Designing a minibinder against a ferritin-like protein

The target is a ferritin-like domain-containing protein from Alphaproteobacteria.

Target sequence: MTSRWTLDTVAWHRFDSTLVDPDLLAVVKAAALIEANAADYVAYLCNVFADDPEFVAAAQHWGVEEEQHGAALGRWAELADPSFDFAAALHSFRVLYHVPVELAHSIRGSRVGELIARQVVETGTSSFYSAIRDAAREPVLTEVAGRIASDEFFITVCSPVSPNTMTIGATSASSHA

Starting binder: MFSKNFSLVELFIYLLAQAFGIEFPDSDEIIDEALKKLKEKAKSSGSKKTFYERLADIFKGFKDFSKKYGFKFKRRKK

Folding the sequences together gives this model.
Amino acid sequence: MTSRWTLDTVAWHRFDSTLVDPDLLAVVKAAALIEANAADYVAYLCNVFADDPEFVAAAQHWGVEEEQHGAALGRWAELADPSFDFAAALHSFRVLYHVPVELAHSIRGSRVGELIARQVVETGTSSFYSAIRDAAREPVLTEVAGRIASDEFFITVCSPVSPNTMTIGATSASSHA
Amino acid sequence: MFSKNFSLVELFIYLLAQAFGIEFPDSDEIIDEALKKLKEKAKSSGSKKTFYERLADIFKGFKDFSKKYGFKFKRRKK
């Protein structure tokens, strides 16, 4: 149920404000807000796939890990910018953007489309956090981004949905959905 | 309401939020502007060149995915 790591296992005592890159800080703030909204996206997916209890269980497990990712990124951002109120920013973000959790069908046109979109997101977020890890000079950010990148890669590889049966364009130009 | 002067952070939020099913304002121009800005930053950043190139690749992936599977960026209506 839990991630390979928790917030308490992060070496927060190593935080060094003099090594914070303002461009990375801005990107991390955005990532924290996106990750912290995983619960709404999980609820949406559970409605779309309501007749697949194995998928629902996997989505709920993924949601727990994403919530931890958002919490870690949010804590780092508040350390890096003491004027940044993550809870207030998250509230404003949710007012402006809304996941349609009440829908029972895919907003992407099909359940296969939802699975493909999820694969693209998971691959992209692993690459994104690896890029942050490699660019960061602040050691706590390097650790947090590295741990999240490993989680996103592990989720992609260990997904209960088979990539072969659901990959439309990645293995063949003639694949059909 | 969104400002027309989008920072790279706002454009990143747009693209990632689309992947979570949050609909965006109605312009493919926003994605193209993000790619242009990321490529410009990559040319001028020195030590962060690779970071901006990797971000550009990620955004291009979302754009290509959206075009391939018929997803459209739409302005959220109240």

All structures and outcomes here are computational predictions, not measurements.

The first step makes two replacements in the binder's first helix, V9F and Q18P. V9 rests against target A26 and A30, and Q18 makes a backbone hydrogen bond to target R108. The pair is a large predicted improvement on the start and becomes the incumbent, the design that later steps build on. F9 covers target K29, A30 and L33, P18 only grazes R108, and the binder shifts position. The larger ring plausibly buries more nonpolar surface, but neither replacement is tested alone.

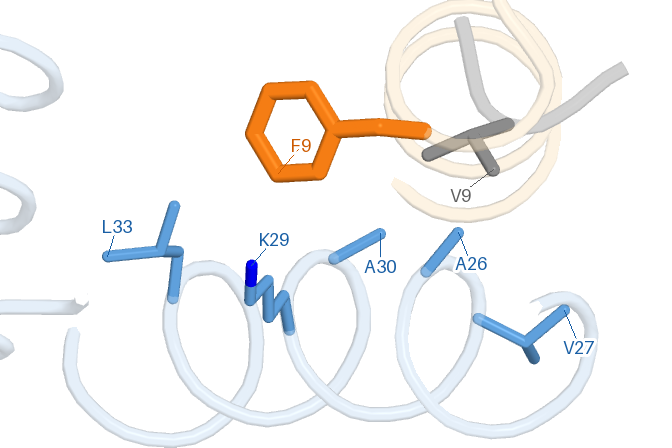
Binder V9F beside target A26, K29, A30 and L33, with the old side chain gray, the new one orange and target residues blue. Throughout, dashed lines are the polar contacts of just the one model drawn; some don't hold up in repeat predictions, and the text doesn't count them.

Next come two loop replacements, E23Q and K48P. E23 touches target P100 and shares a backbone hydrogen bond with H98, while K48 forms salt bridges with target D21 and D23. The modeled complex suggests looser binding, so the incumbent stays. Q23 makes only glancing contacts, and P48 holds none. Losing a positive charge beside the aspartates may contribute.

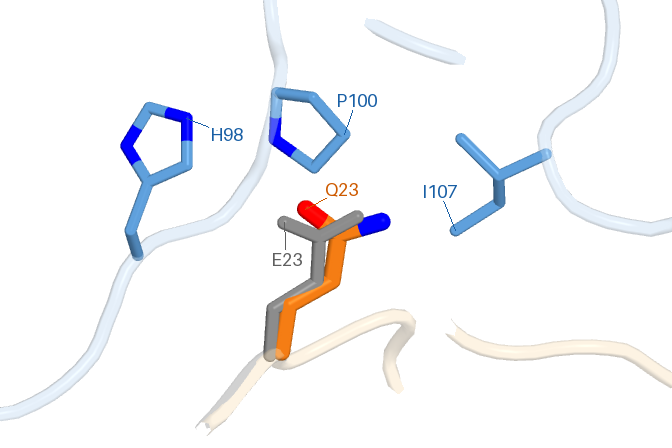
Binder E23Q with target H98, P100 and I107.

D32E, in the second helix, and S66F, in the third, replace residues with no lasting target contact. In their presence, predicted binding appears enhanced, and both enter the incumbent. E32 remains uninvolved, whereas F66 lies against target R108 and V121. This added packing is the likelier explanation, though it is not isolated.

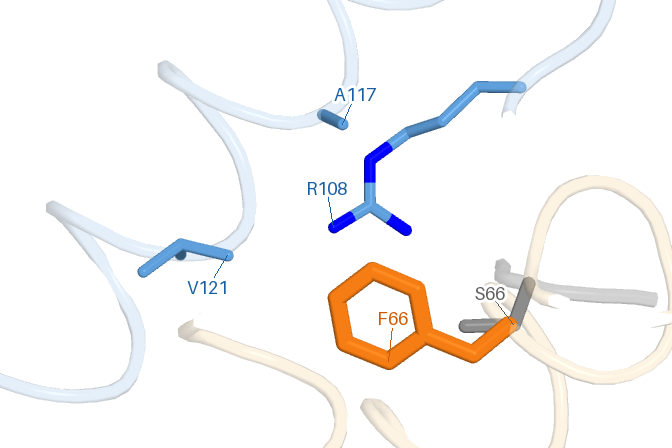
Binder S66F with target R108, A117 and V121.

The next step pairs M1Q with F71L. The terminal M1 has no steady partner, and F71, in the third helix, brushes target I107. One would expect this variant to bind about as tightly as the incumbent, which is retained. Neither new residue engages the target, suggesting that little is at stake in these exchanges.

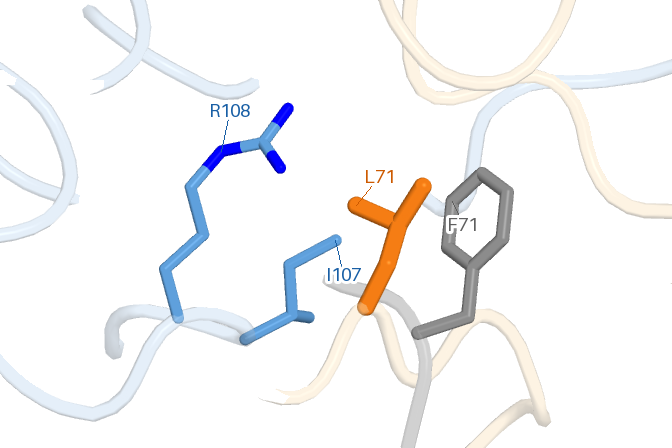
Binder F71L with target I107 and R108.

M1Q returns with L15I, in the first helix. Neither original residue holds a target contact. Relative to the incumbent, the pair greatly weakens the predicted association and is dropped. The new residues also stay off the target, yet binder L8, F20 and E23 lose contacts. Beta-branched isoleucine might disturb the helix, but direct contacts do not explain the result.

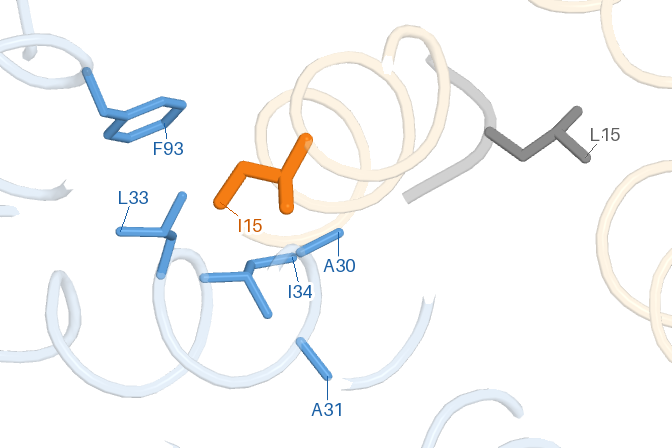
Binder L15I with target A30, L33, I34 and F93, the old binder overlaid on the new pose.

F12K and F66L replace rings in the first and third helices. F12 touches target V27 and F128, and F66 touches target R108 and V121. The prediction is a large regression, and the incumbent stands. The binder shifts, K12 meets target A30, and L66 disengages. A charged lysine probably suits this nonpolar patch poorly, and leucine may lack the ring's reach.

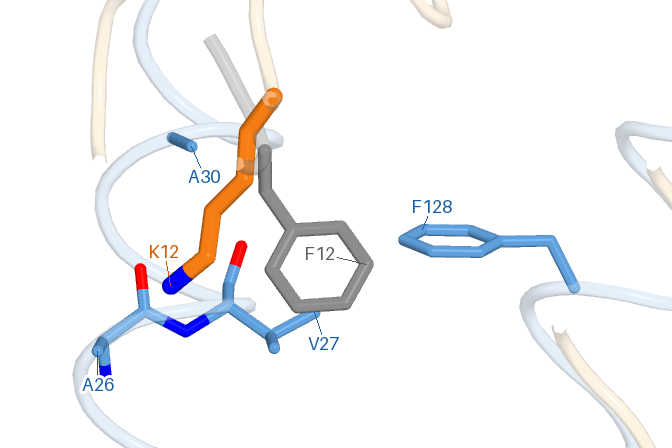
Binder F12K with target V27, A30 and F128.

L16A comes with K48L. In the first helix, L16 sits against target A31, I34 and F128, while the loop residue K48 pairs with target D21 and D23. The modeled complex suggests much looser binding, so neither is kept. A16 scarcely reaches target I34, and L48 touches D23 without a salt bridge. Lost hydrophobic bulk and lost charge pairing could both contribute.

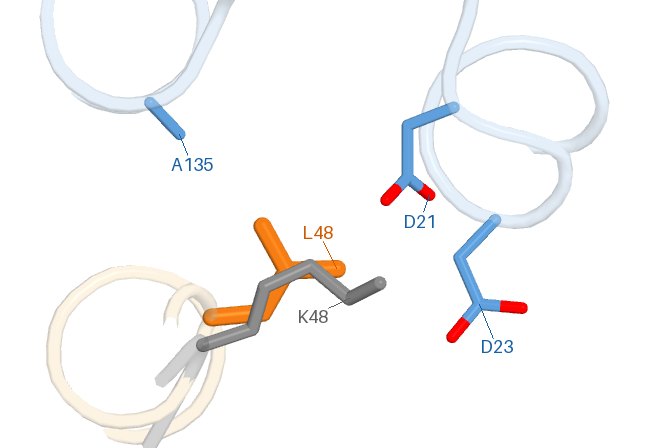
Binder K48L with target D21, D23 and A135.

The following step combines E23K with F73L. The loop residue E23 touches target P100, and F73, in the third helix, skims target I107. With these replacements, computed binding appears diminished, and the incumbent remains. L73 finds target L103, but K23 has no stable partner. The new contact may not compensate for the loop's loss.

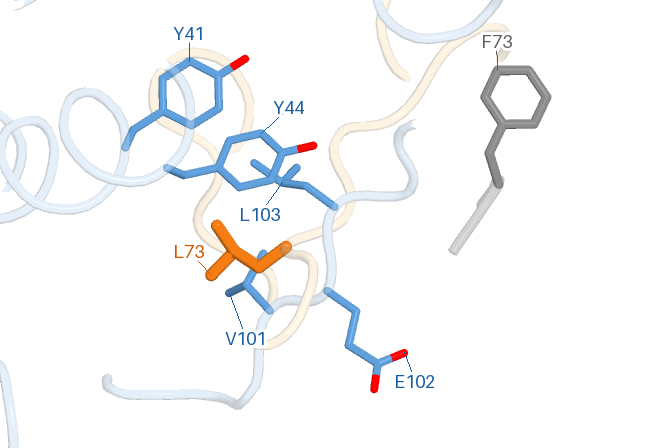
Binder F73L with target Y41, Y44, V101 and L103, the old binder overlaid on the new pose.

F9W and F71I alter the first and third helices, where F9 covers target K29, A30 and L33 and F71 brushes target I107. One would expect this variant to bind more weakly, and it is set aside. W9 keeps those partners and adds target F84, and I71 reaches target R108. However, binder F20 leaves target E35 and W62, so local gains may come at the cost of fit elsewhere.

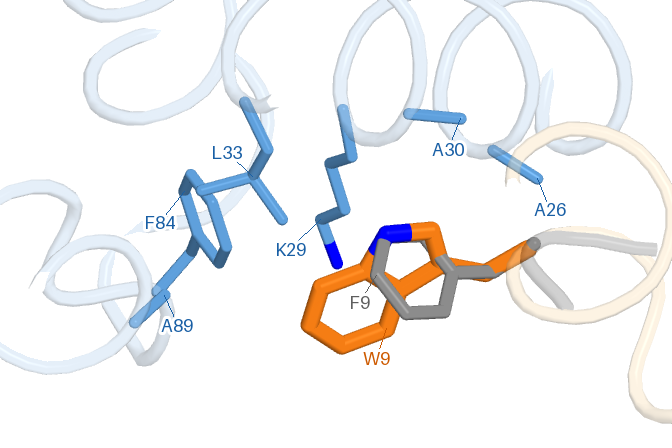
Binder F9W with target K29, A30, L33 and F84.

F65W and F71M both fall in the third helix. F65 lies against target I116, A117 and V120, with F71 lightly touching target I107. The pair weakens the modeled association, leaving the incumbent in place. M71 reaches target R108, while W65 loses target A117. Tryptophan may fit this patch less neatly than phenylalanine.

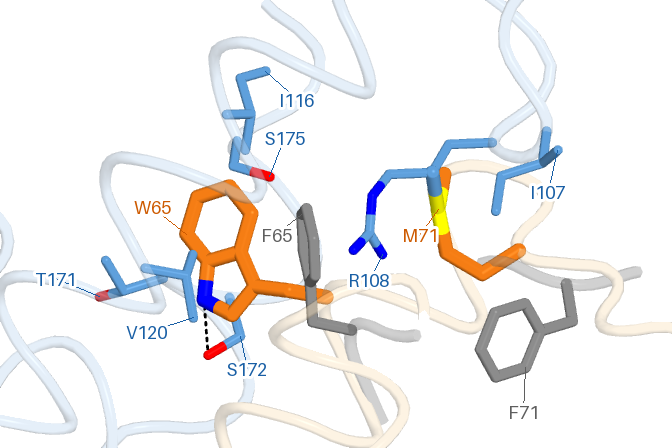
Binder F65W and F71M with target I107, R108, I116 and V120.

Next are L16I, in the first helix, and I22Y, in the following loop. L16 contacts target A31, I34 and F128, and I22 contacts target F93 and Y97. This is a large predicted regression, and both are discarded. Y22 adds target H98 and V99, but I16 retains only I34. As with alanine, the loss of A31 and F128 suggests that leucine's shape is what spans these target helices.

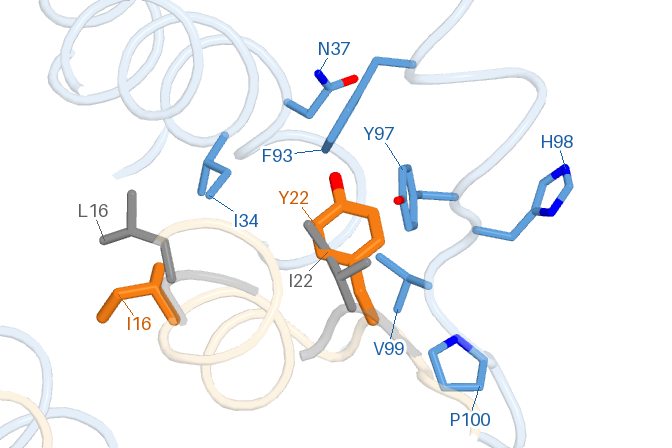
Binder L16I and I22Y with target I34, F93, Y97, H98 and V99.

A17P accompanies E23R. A17, in the first helix, grazes target I34, and the loop's E23 touches target P100. The modeled complex suggests looser binding, so the incumbent holds. P17 settles against I34, R23 loses contact, and the binder shifts. Proline may strain the helix, and arginine, like glutamine and lysine before it, may hold the loop against the target less well.

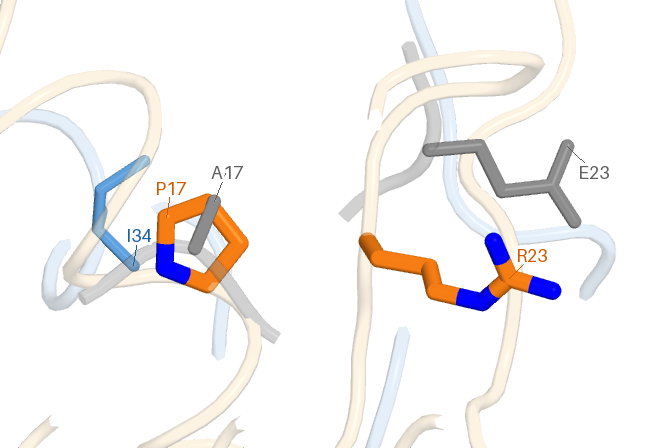
Binder A17P and E23R with target I34, the old binder overlaid on the new pose.

F9I and F51V replace rings in the first and third helices. F9 covers target K29, A30 and L33, and F51 nestles among target L24, A131, I132 and A135. In their presence, predicted binding appears greatly diminished, and neither is carried forward. I9 touches target A26 and K29, while V51 loses L24 and I132. The smaller side chains probably leave both patches underfilled.

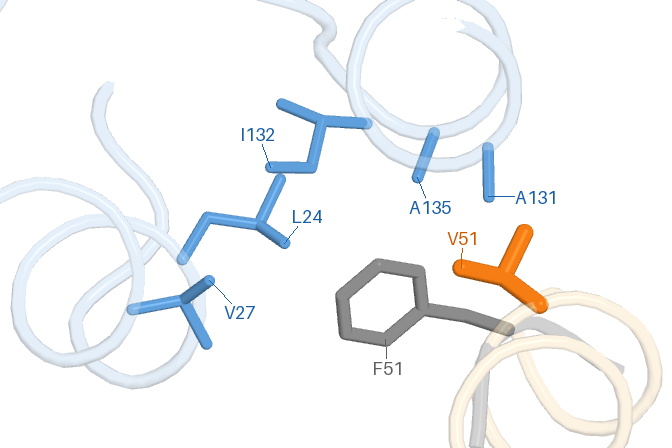
Binder F51V with target L24, A131, I132 and A135.

Another step joins F20L and F66Y. F20, in the first helix, meets target I34, E35, A38 and W62, and F66, in the third, meets target R108 and V121. One would expect weaker binding than from the incumbent, which stays. Neither new residue maintains contact. Leucine may be too short, and tyrosine's hydroxyl may be awkward to accommodate.

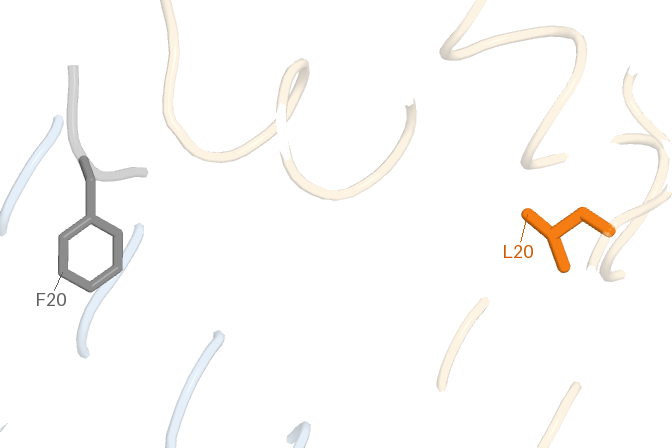
Binder F20L, the old binder overlaid on the new pose, with no target residue near enough to draw.

I13T and F65E change the first and third helices. I13 contacts target A30, L33, I34 and F93, and F65 contacts target I116, A117 and V120. Relative to the incumbent, the pair greatly weakens the computed association and is not kept. T13 retains only target F93, and E65 only V120. Polar side chains likely match these hydrophobic surfaces poorly.

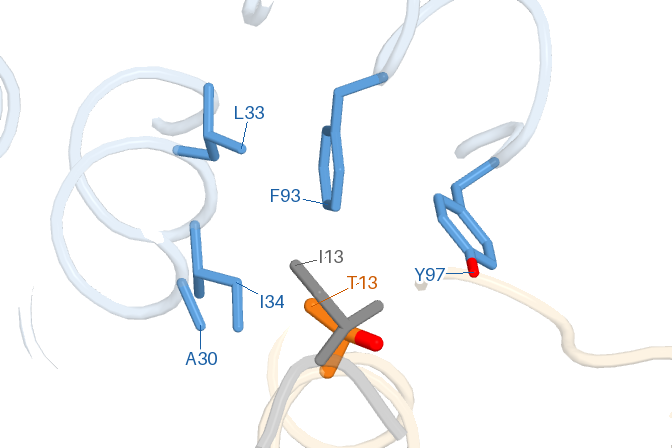
Binder I13T with target A30, L33, I34 and F93.

The best design overall carries V9F, Q18P, D32E and S66F. It is predicted to be far better than the start, and its interface is modeled with confidence.

Final binder: MFSKNFSLFELFIYLLAPAFGIEFPDSDEIIEEALKKLKEKAKSSGSKKTFYERLADIFKGFKDFFKKYGFKFKRRKK

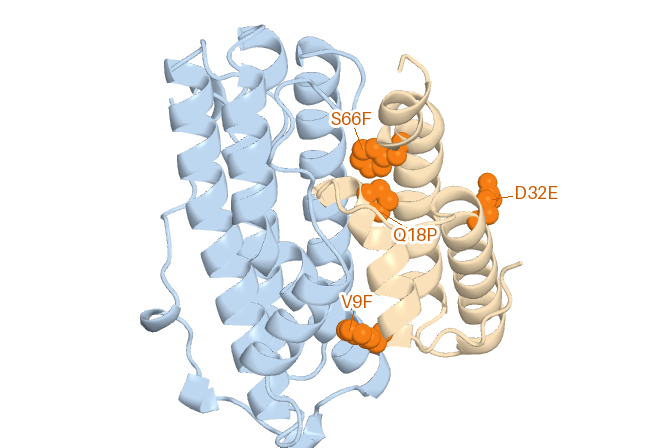
The whole final complex, with the target pale blue, the binder pale orange and side chains that differ from the start as orange spheres.

The predictions favor a broad hydrophobic face built from two binder helices, although paired replacements leave each position's share uncertain. On the first helix, they favor phenylalanine at positions 9, 12 and 20, with I13 and L16, covering the target helix from V27 to A38 and reaching W62, F93 and F128. On the third, they favor phenylalanine at 51, 65 and 66, while the unvaried L55, I58, F59 and F62 line the target from V120 to F128.

Around this face, the favored design pairs binder K41 and K48 with the target's acidic D21 and D23 patch, and binder R54 with target D134. It also keeps binder I22 and E23 against the target from F93 to P100. The predictions argue against shrinking the hydrophobic side chains, making them polar, or removing the charge at binder position 48. Extra bulk is no sure remedy, since every variant introducing tryptophan or tyrosine is predicted to bind more weakly.